The target is large ribosomal subunit protein bL27, a component of the bacterial ribosome, from an unclassified Candidatus Dependentiae organism. Its site spans short strands and their neighbouring loops, and the binder is an antibody Fv.

Target sequence: MATSKSGGSTSNGRDSIGKRLGCKRFDNQFVNCGEILVRQRGTKVNPGNNVKRGKDDTLFAIKPGFVKYYSGFKGRKFVKILEKLEA

Starting design: VH: QVQLVQSGAEVRKPGASVTVSCKTSGYLSDIGIIVWVRQAPGQGLEWMGVILYHYGTQYFAQKFKGRVTLTRDTSTSTVFMELSSLRSDDTAIYYCARDRDPEEDPDAVNTLFFWGQGTLVTVSS VL: DIVMTQSPLSLPVTPGEAASISCRSSQSLLYSKGIYKLDWYLQKPGQSPQLLIYLASNRATGVPHRFSGSGSGTEFTLKISRVEAEDVGVYYCMQSIQLSTFGQGTKVEIK

Folding the sequences together gives this model.
Amino acid sequence: MATSKSGGSTSNGRDSIGKRLGCKRFDNQFVNCGEILVRQRGTKVNPGNNVKRGKDDTLFAIKPGFVKYYSGFKGRKFVKILEKLEA
Amino acid sequence: QVQLVQSGAEVRKPGASVTVSCKTSGYLSDIGIIVWVRQAPGQGLEWMGVILYHYGTQYFAQKFKGRVTLTRDTSTSTVFMELSSLRSDDTAIYYCARDRDPEEDPDAVNTLFFWGQGTLVTVSS
Amino acid sequence: DIVMTQSPLSLPVTPGEAASISCRSSQSLLYSKGIYKLDWYLQKPGQSPQLLIYLASNRATGVPHRFSGSGSGTEFTLKISRVEAEDVGVYYCMQSIQLSTFGQGTKVEIK
Repeated sequence: MATSKSGGSTSNGRDSIGKRLGCKRFDNQFVNCGEILVRQRGTKVNPGNNVKRGKDDTLFAIKPGFVKYYSGFKGRKFVKILEKLEA
Repeated sequence: QVQLVQSGAEVRKPGASVTVSCKTSGYLSDIGIIVWVRQAPGQGLEWMGVILYHYGTQYFAQKFKGRVTLTRDTSTSTVFMELSSLRSDDTAIYYCARDRDPEEDPDAVNTLFFWGQGTLVTVSS
Repeated sequence: DIVMTQSPLSLPVTPGEAASISCRSSQSLLYSKGIYKLDWYLQKPGQSPQLLIYLASNRATGVPHRFSGSGSGTEFTLKISRVEAEDVGVYYCMQSIQLSTFGQGTKVEIK
């Protein structure tokens, strides 16, 4: 099931010089350390385990592993990195 | 213009430790990384580990876990790689390298756009 | 760990000939549709490695157009359309879909 893109707030400009907002990685995808998970304005998605938030609210992985989005406290959206059997 | 400038060559005896520094110029975003790669004489490139520069978070290839520590001093724009319990087969050139600003291409995170000049570490009895 | 296997390991060439280097991974390097986390580096004699091709097919800034990269999945190729003397050195592929690993290197030399 592609849980990709779609659903950006504004029609994300196809801005060839700017950054595209939205989720960059999705559930069960493997990511490396330092990979960007979400580009956003504000904290529509919050950092969970093994995820950090940069100054521009970009979320990125601090460890390799598998992406998992989930609903947390008060229905807020979160993303974490799971260490599977490949740890 | 991005430059990575490394400290000079080192000679050590087996069992000792060595620290190599890598000073980066130019902007490094808050999710920027510095990677360490080594190359034994006549051999290929070997990825060692990575540090997220601003956060200090580090991760290593399995072979090096327990012997390598990466640290940084953001006030001097410098990353340090310490390798302990040296063996003769640790003789190699050690490189630092970094990606570029992920705002330019977020898909190219972990691509090593910039490389230091290398630091020869010789471990001999 | 993902194993990266290059062939050939040694590639003597005549200036002006085309050259082709292959890189095979033990697992898919697919990052997203059409994008593979496979980079090519060149290490000229006595120098640090330098990036040539990133994400399978993109030339890095300043890399001559005679260099091209292609491939998908687990099989990738670097091509040099007309080898020049300055192209001698060791070529490495590297994957970064997981913890990064390099291929063994392909030494290109003038015969």

On the target, the strands contribute Phe30, Lys52 and Phe60, among others, while the loops supply Arg25, Asn32 to Ile36, Arg39, Lys55, Asp56 and Ile62 to Pro64.

All structures and changes in binding here are predictions, not measurements. Each candidate is made from, and compared with, the best design so far, called the reference. Antibody residues are marked heavy or light and numbered sequentially along each chain; unmarked residues are the target's.

## Heavy 52 to tryptophan

What does heavy L52W do in CDR-H2? Predicted binding is weaker. Heavy Leu52 rests against Cys33, Phe60 and Ile62, whereas the tryptophan candidate cannot be placed reliably. The indole may be too bulky for this space.

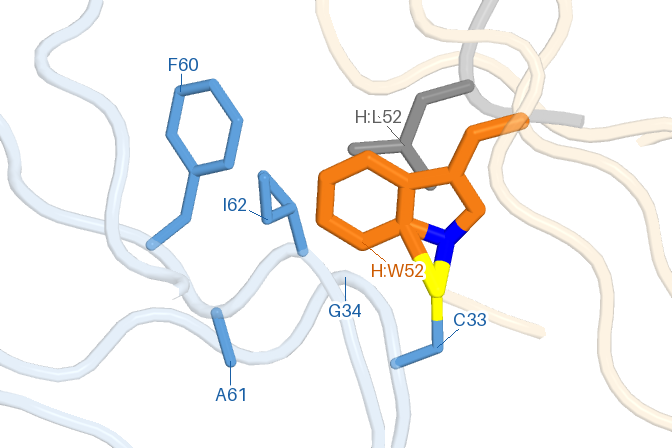
Heavy L52W near Cys33, Phe60 and Ile62, with the old side chain gray, the new one orange and target residues blue. Throughout, dashed lines are the polar contacts of just the one model drawn; a bond that most other predictions lack is treated as absent in the text.

## Heavy 55 to serine

How does heavy Y55S, in the same loop, fare? Predicted affinity is much lower. Heavy Tyr55 lies against Lys52 and Phe60 and hydrogen-bonds to the Arg53 backbone. The serine candidate's binding geometry is uncertain, but losing the broad ring is a likely cause.

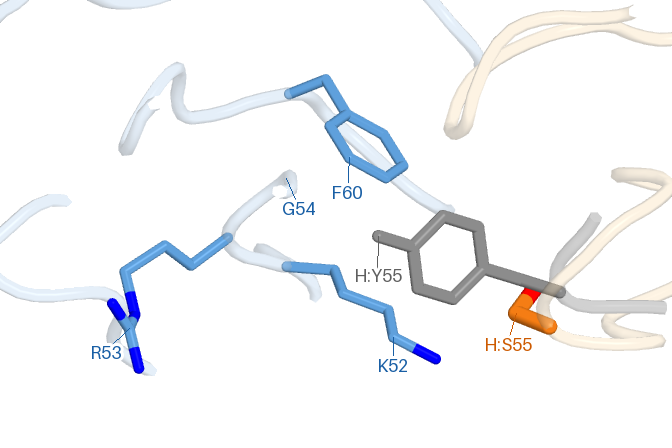
Heavy Y55S near Lys52, Arg53 and Phe60.

## Heavy 103 to asparagine

What follows from heavy E103N in CDR-H3? Predicted binding is about the same, so the reference stays. Heavy Glu103 forms salt bridges with Lys19 and Arg39 but sits near the negative Asp56. Asparagine hydrogen-bonds to Arg39 instead, and the lost attraction and relieved repulsion may cancel.

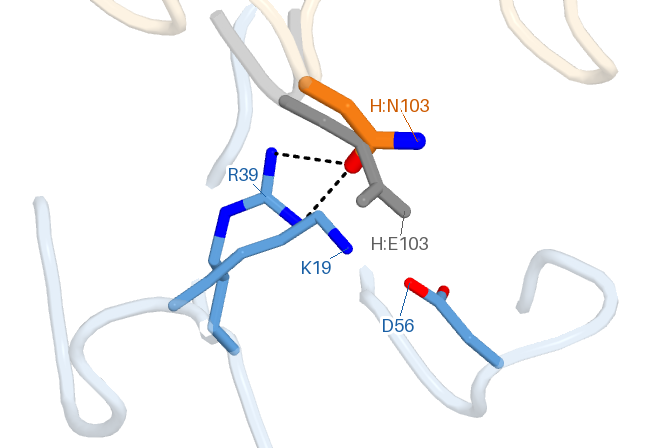
Heavy E103N near Lys19, Arg39 and Asp56.

## Heavy 57 to arginine

What is the effect of heavy T57R in CDR-H2? It is predicted to diminish binding. Heavy Thr57 leans on Ile62, and the arginine candidate finds no dependable placement. A long, positive side chain may suit this hydrophobic spot poorly, with Lys52 and Lys63 nearby.

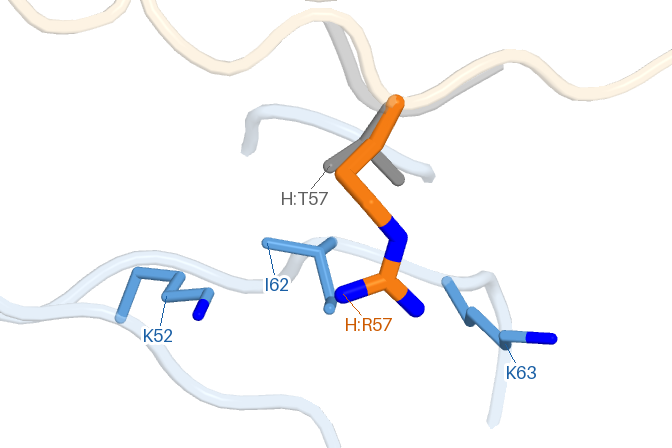
Heavy T57R, laid onto the reference's pose, near Lys52, Ile62 and Lys63.

## Light 32 to asparagine

How does light S32N in CDR-L1 compare? Predicted affinity is essentially unchanged. Serine only grazes Arg25 and asparagine only grazes Lys24, so neither seems to contribute much. The starting design remains the reference.

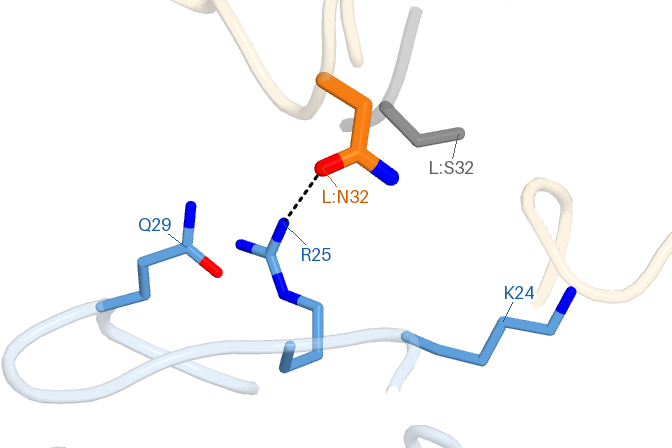
Light S32N near Lys24 and Arg25.

## Light 99 to phenylalanine

What does light L99F do in CDR-L3? It is predicted to strengthen binding, and this candidate becomes the reference. Leucine merely brushes Asn32. Phenylalanine settles against Phe30 and Pro64, and its backbone hydrogen-bonds to Asn32.

Aromatic rings pair well with other aromatics and with proline. That plausibly outweighs losing the light Gln98 backbone bond to Asn32 and the heavy Val50 contact with Cys33.

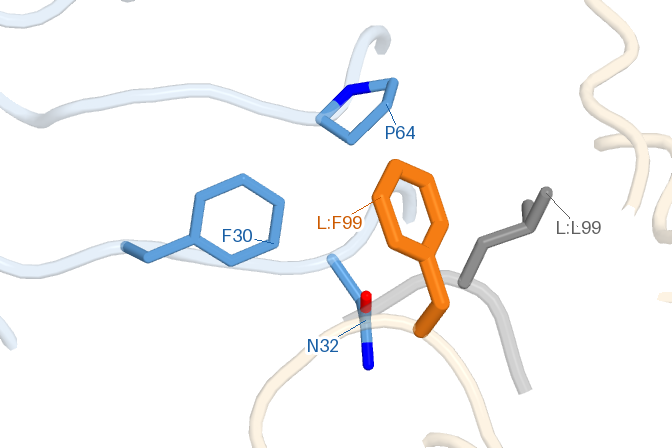
Light L99F near Phe30, Asn32 and Pro64.

## Heavy 52 to aspartate

What happens with heavy L52D? It is predicted to destabilize the complex. Aspartate touches Ile62, as leucine does in the current reference, but placing a charge against a hydrophobic surface is probably costly.

Nearby contacts also rearrange. Heavy Ile33, Pro102 and Pro106 gain packing, while heavy Ile31 leaves Ile36, heavy Tyr55 leaves Phe60, and heavy Glu103 loses its Arg39 salt bridge.

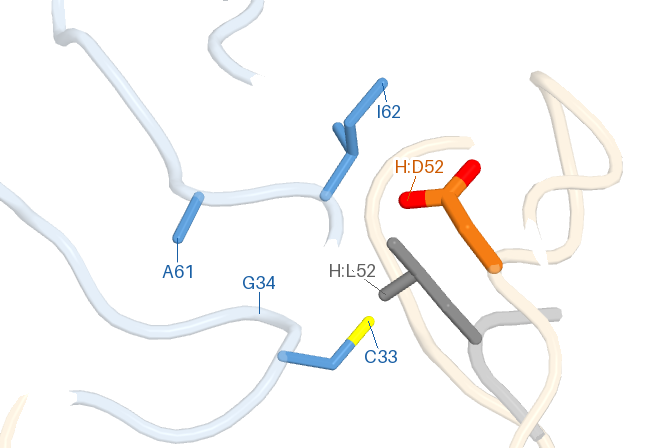
Heavy L52D near Cys33 and Ile62.

## Light 96 to glutamine

How does light S96Q in CDR-L3 fare? Predicted binding holds steady, and the mutation is not kept. Both residues hydrogen-bond to Asn32 through their own backbone, which probably makes the side chain secondary. Heavy Val50 regains Cys33 without evident benefit.

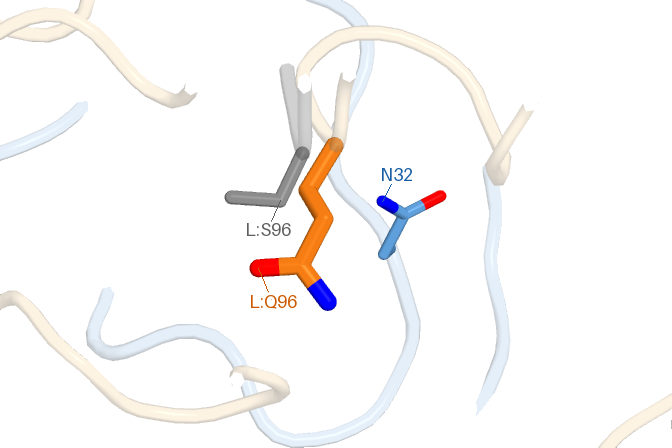
Light S96Q near Asn32.

## Heavy 30 to threonine

What comes of heavy D30T in CDR-H1? Predicted affinity stays level, so the reference stands. In this complex, aspartate and threonine alike only skim Phe60, suggesting a peripheral position. Heavy Val50 again recovers its contact with Cys33.

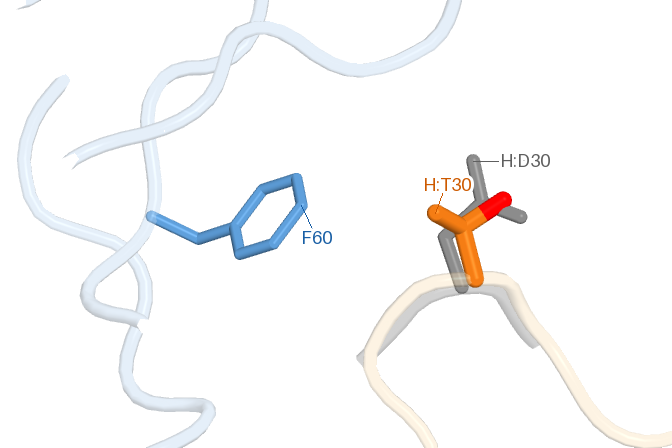
Heavy D30T near Phe60.

## Heavy 55 to tryptophan

What is the effect of heavy Y55W? Predicted affinity is higher, and the mutation joins light L99F in the reference. Tyrosine covers Lys52 and Phe60; tryptophan keeps both and reaches Ile62. Its wider ring likely buries more nonpolar surface, including the hydrocarbon stem of the lysine.

Elsewhere, heavy Val50 gains Cys33 and heavy Thr57 gains Ile62, while heavy Ile31 loses Ile36 and heavy Glu103 loses its salt bridge to Arg39.

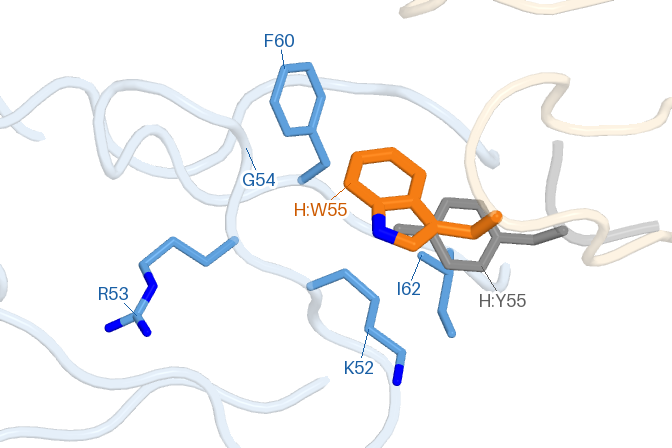
Heavy Y55W near Lys52, Phe60 and Ile62.

## Heavy 33 to phenylalanine

How does heavy I33F in CDR-H1 compare? It is predicted to weaken binding. Isoleucine lightly touches the target's Cys33 and Gly34, and phenylalanine just grazes Gly34. Such faint contacts do not explain the decline.

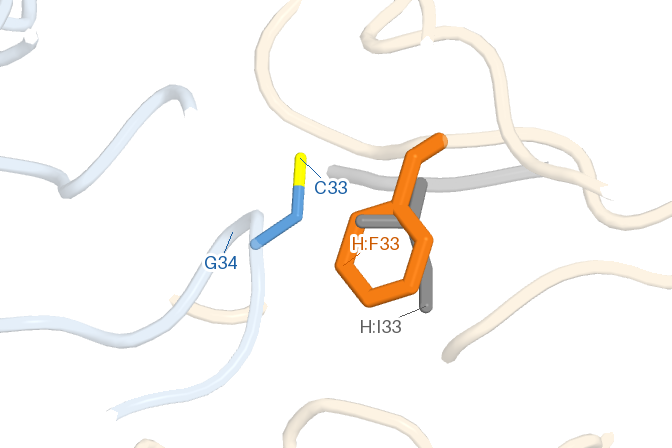
Heavy I33F near the target's Cys33 and Gly34.

## Heavy 55 to aspartate

What does heavy W55D do? Predicted binding is far weaker. Aspartate forms a salt bridge with Lys52 but gives up tryptophan's packing on Lys52, Phe60 and Ile62.

The antibody shifts, breaking the contacts of heavy Val50 with Cys33 and heavy Thr57 with Ile62. Light Tyr31 gains a hydrogen bond to Glu35, and light Lys37 a salt bridge to it. These polar gains apparently cannot replace the aromatic surface.

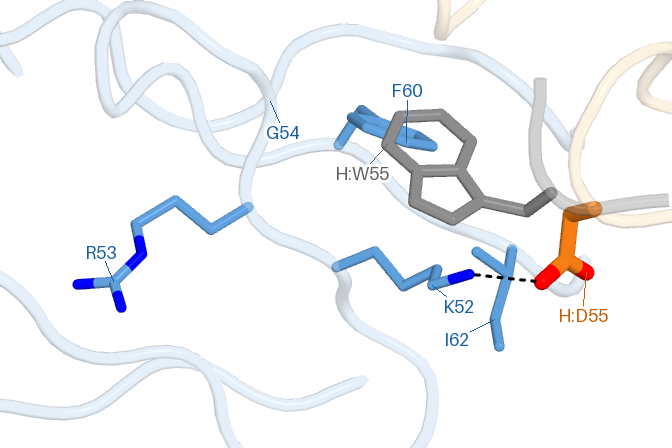
Heavy W55D near Lys52, Phe60 and Ile62.

## Heavy 55 to arginine

What happens with heavy W55R? It is predicted to destabilize the complex greatly. Arginine still lies along Lys52 and Phe60, but it misses Ile62 and puts a positive charge beside the lysine. The binding geometry moves, and heavy Thr57 also loses Ile62. Together with serine and aspartate, this points to a need for a large, uncharged ring.

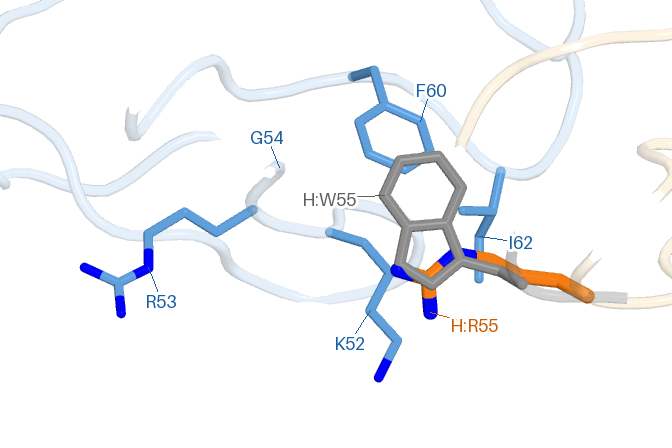
Heavy W55R near Lys52, Phe60 and Ile62.

## Heavy 103 to tyrosine

How does heavy E103Y fare? It is predicted to boost binding and is carried into the reference. Here glutamate touches Phe60 and bonds to Arg39 through its backbone, while still sitting near the like-charged Asp56. Tyrosine packs against Lys55, Asp56, Thr58 and Phe60 and hydrogen-bonds to the Lys55 backbone.

Asparagine also removed the charge, in an earlier reference, without a predicted gain. The ring's packing and new hydrogen bond are therefore the likelier explanation.

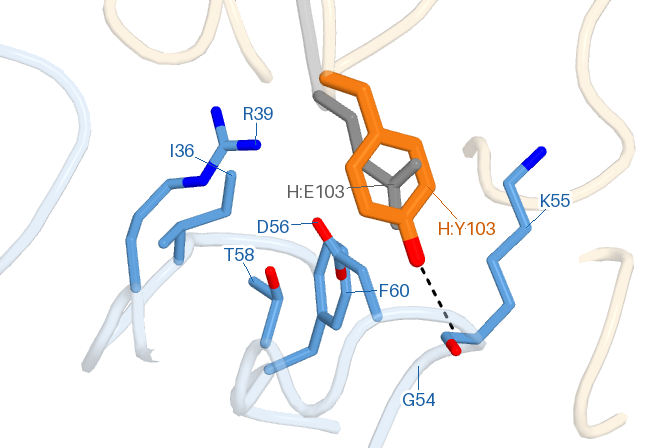
Heavy E103Y near Lys55, Asp56, Thr58 and Phe60.

## Light 31 to arginine

What follows from light Y31R in CDR-L1? Predicted affinity is much the same, and tyrosine stays. Light Tyr31 rests on Arg25 and bonds to it through its own backbone. Arginine keeps the packing, switches its backbone bond to Gln29, hydrogen-bonds to the Phe30 backbone and forms a salt bridge with Glu35. Repulsion from Arg25 may offset those additions.

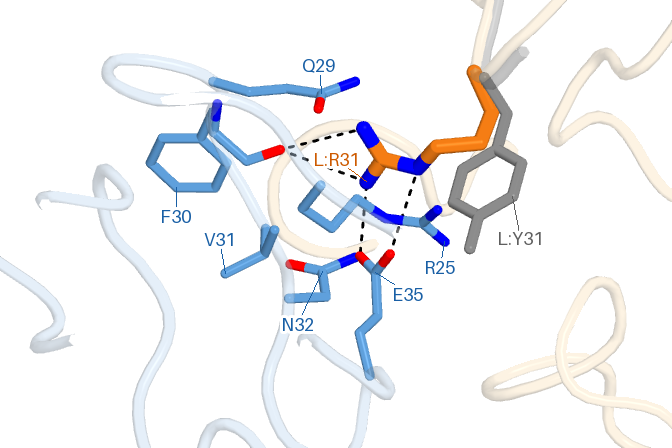
Light Y31R near Arg25, Gln29, Phe30 and Glu35.

## Light 98 to phenylalanine

What does light Q98F do in CDR-L3? It leaves predicted binding about unchanged and is not adopted. Glutamine already lies against Phe30, and phenylalanine makes the same contact without finding another partner.

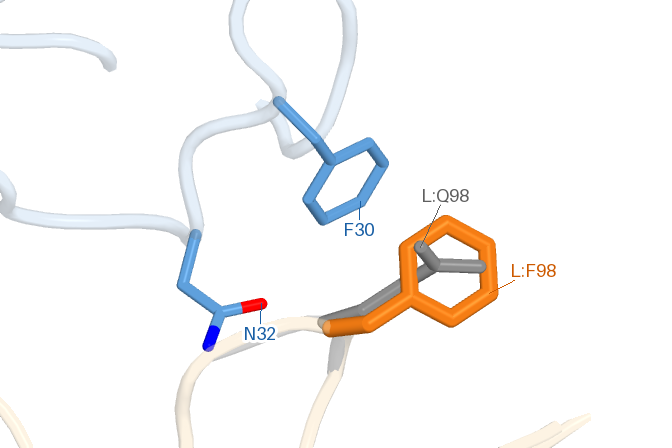
Light Q98F near Phe30 and Asn32.

## What this target wants

The best design carries light L99F + heavy Y55W + heavy E103Y. Its predicted binding is far stronger than the starting design's, and its interface is modelled with confidence.

Final design: VH: QVQLVQSGAEVRKPGASVTVSCKTSGYLSDIGIIVWVRQAPGQGLEWMGVILYHWGTQYFAQKFKGRVTLTRDTSTSTVFMELSSLRSDDTAIYYCARDRDPYEDPDAVNTLFFWGQGTLVTVSS VL: DIVMTQSPLSLPVTPGEAASISCRSSQSLLYSKGIYKLDWYLQKPGQSPQLLIYLASNRATGVPHRFSGSGSGTEFTLKISRVEAEDVGVYYCMQSIQFSTFGQGTKVEIK

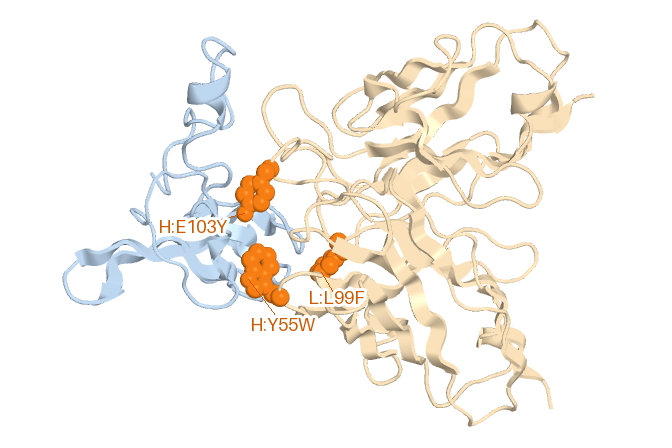
The whole final complex, with the target pale blue, the binder pale orange and side chains that differ from the start as orange spheres.

The predictions favor aromatic side chains that reach additional target surface. Heavy 55 does best with tryptophan across Lys52, Phe60 and Ile62. Heavy 103 suits tyrosine, which combines packing around Phe60 with a bond to the Lys55 backbone. Light 99 suits phenylalanine against Phe30 and Pro64.

Around these, the predictions favor keeping heavy Leu52 on Cys33 and Ile62, heavy Thr57 on Ile62, and isoleucine at heavy 33. Heavy Tyr59 on Cys33 and Pro64, heavy Val109 on Gly34 and Glu35, and the bond from heavy Asn110 to the Cys33 backbone also support the modelled interface, though these positions are untested. Heavy 30 and light 31, 32, 96 and 98 each tolerate the one substitution tried, with no predicted gain.

The predictions disfavor charged side chains at heavy 52, 55 and 57, a small residue at heavy 55, and bulky rings at heavy 33 and 52. In these candidates, well-placed aromatic packing does more for predicted affinity than a new salt bridge.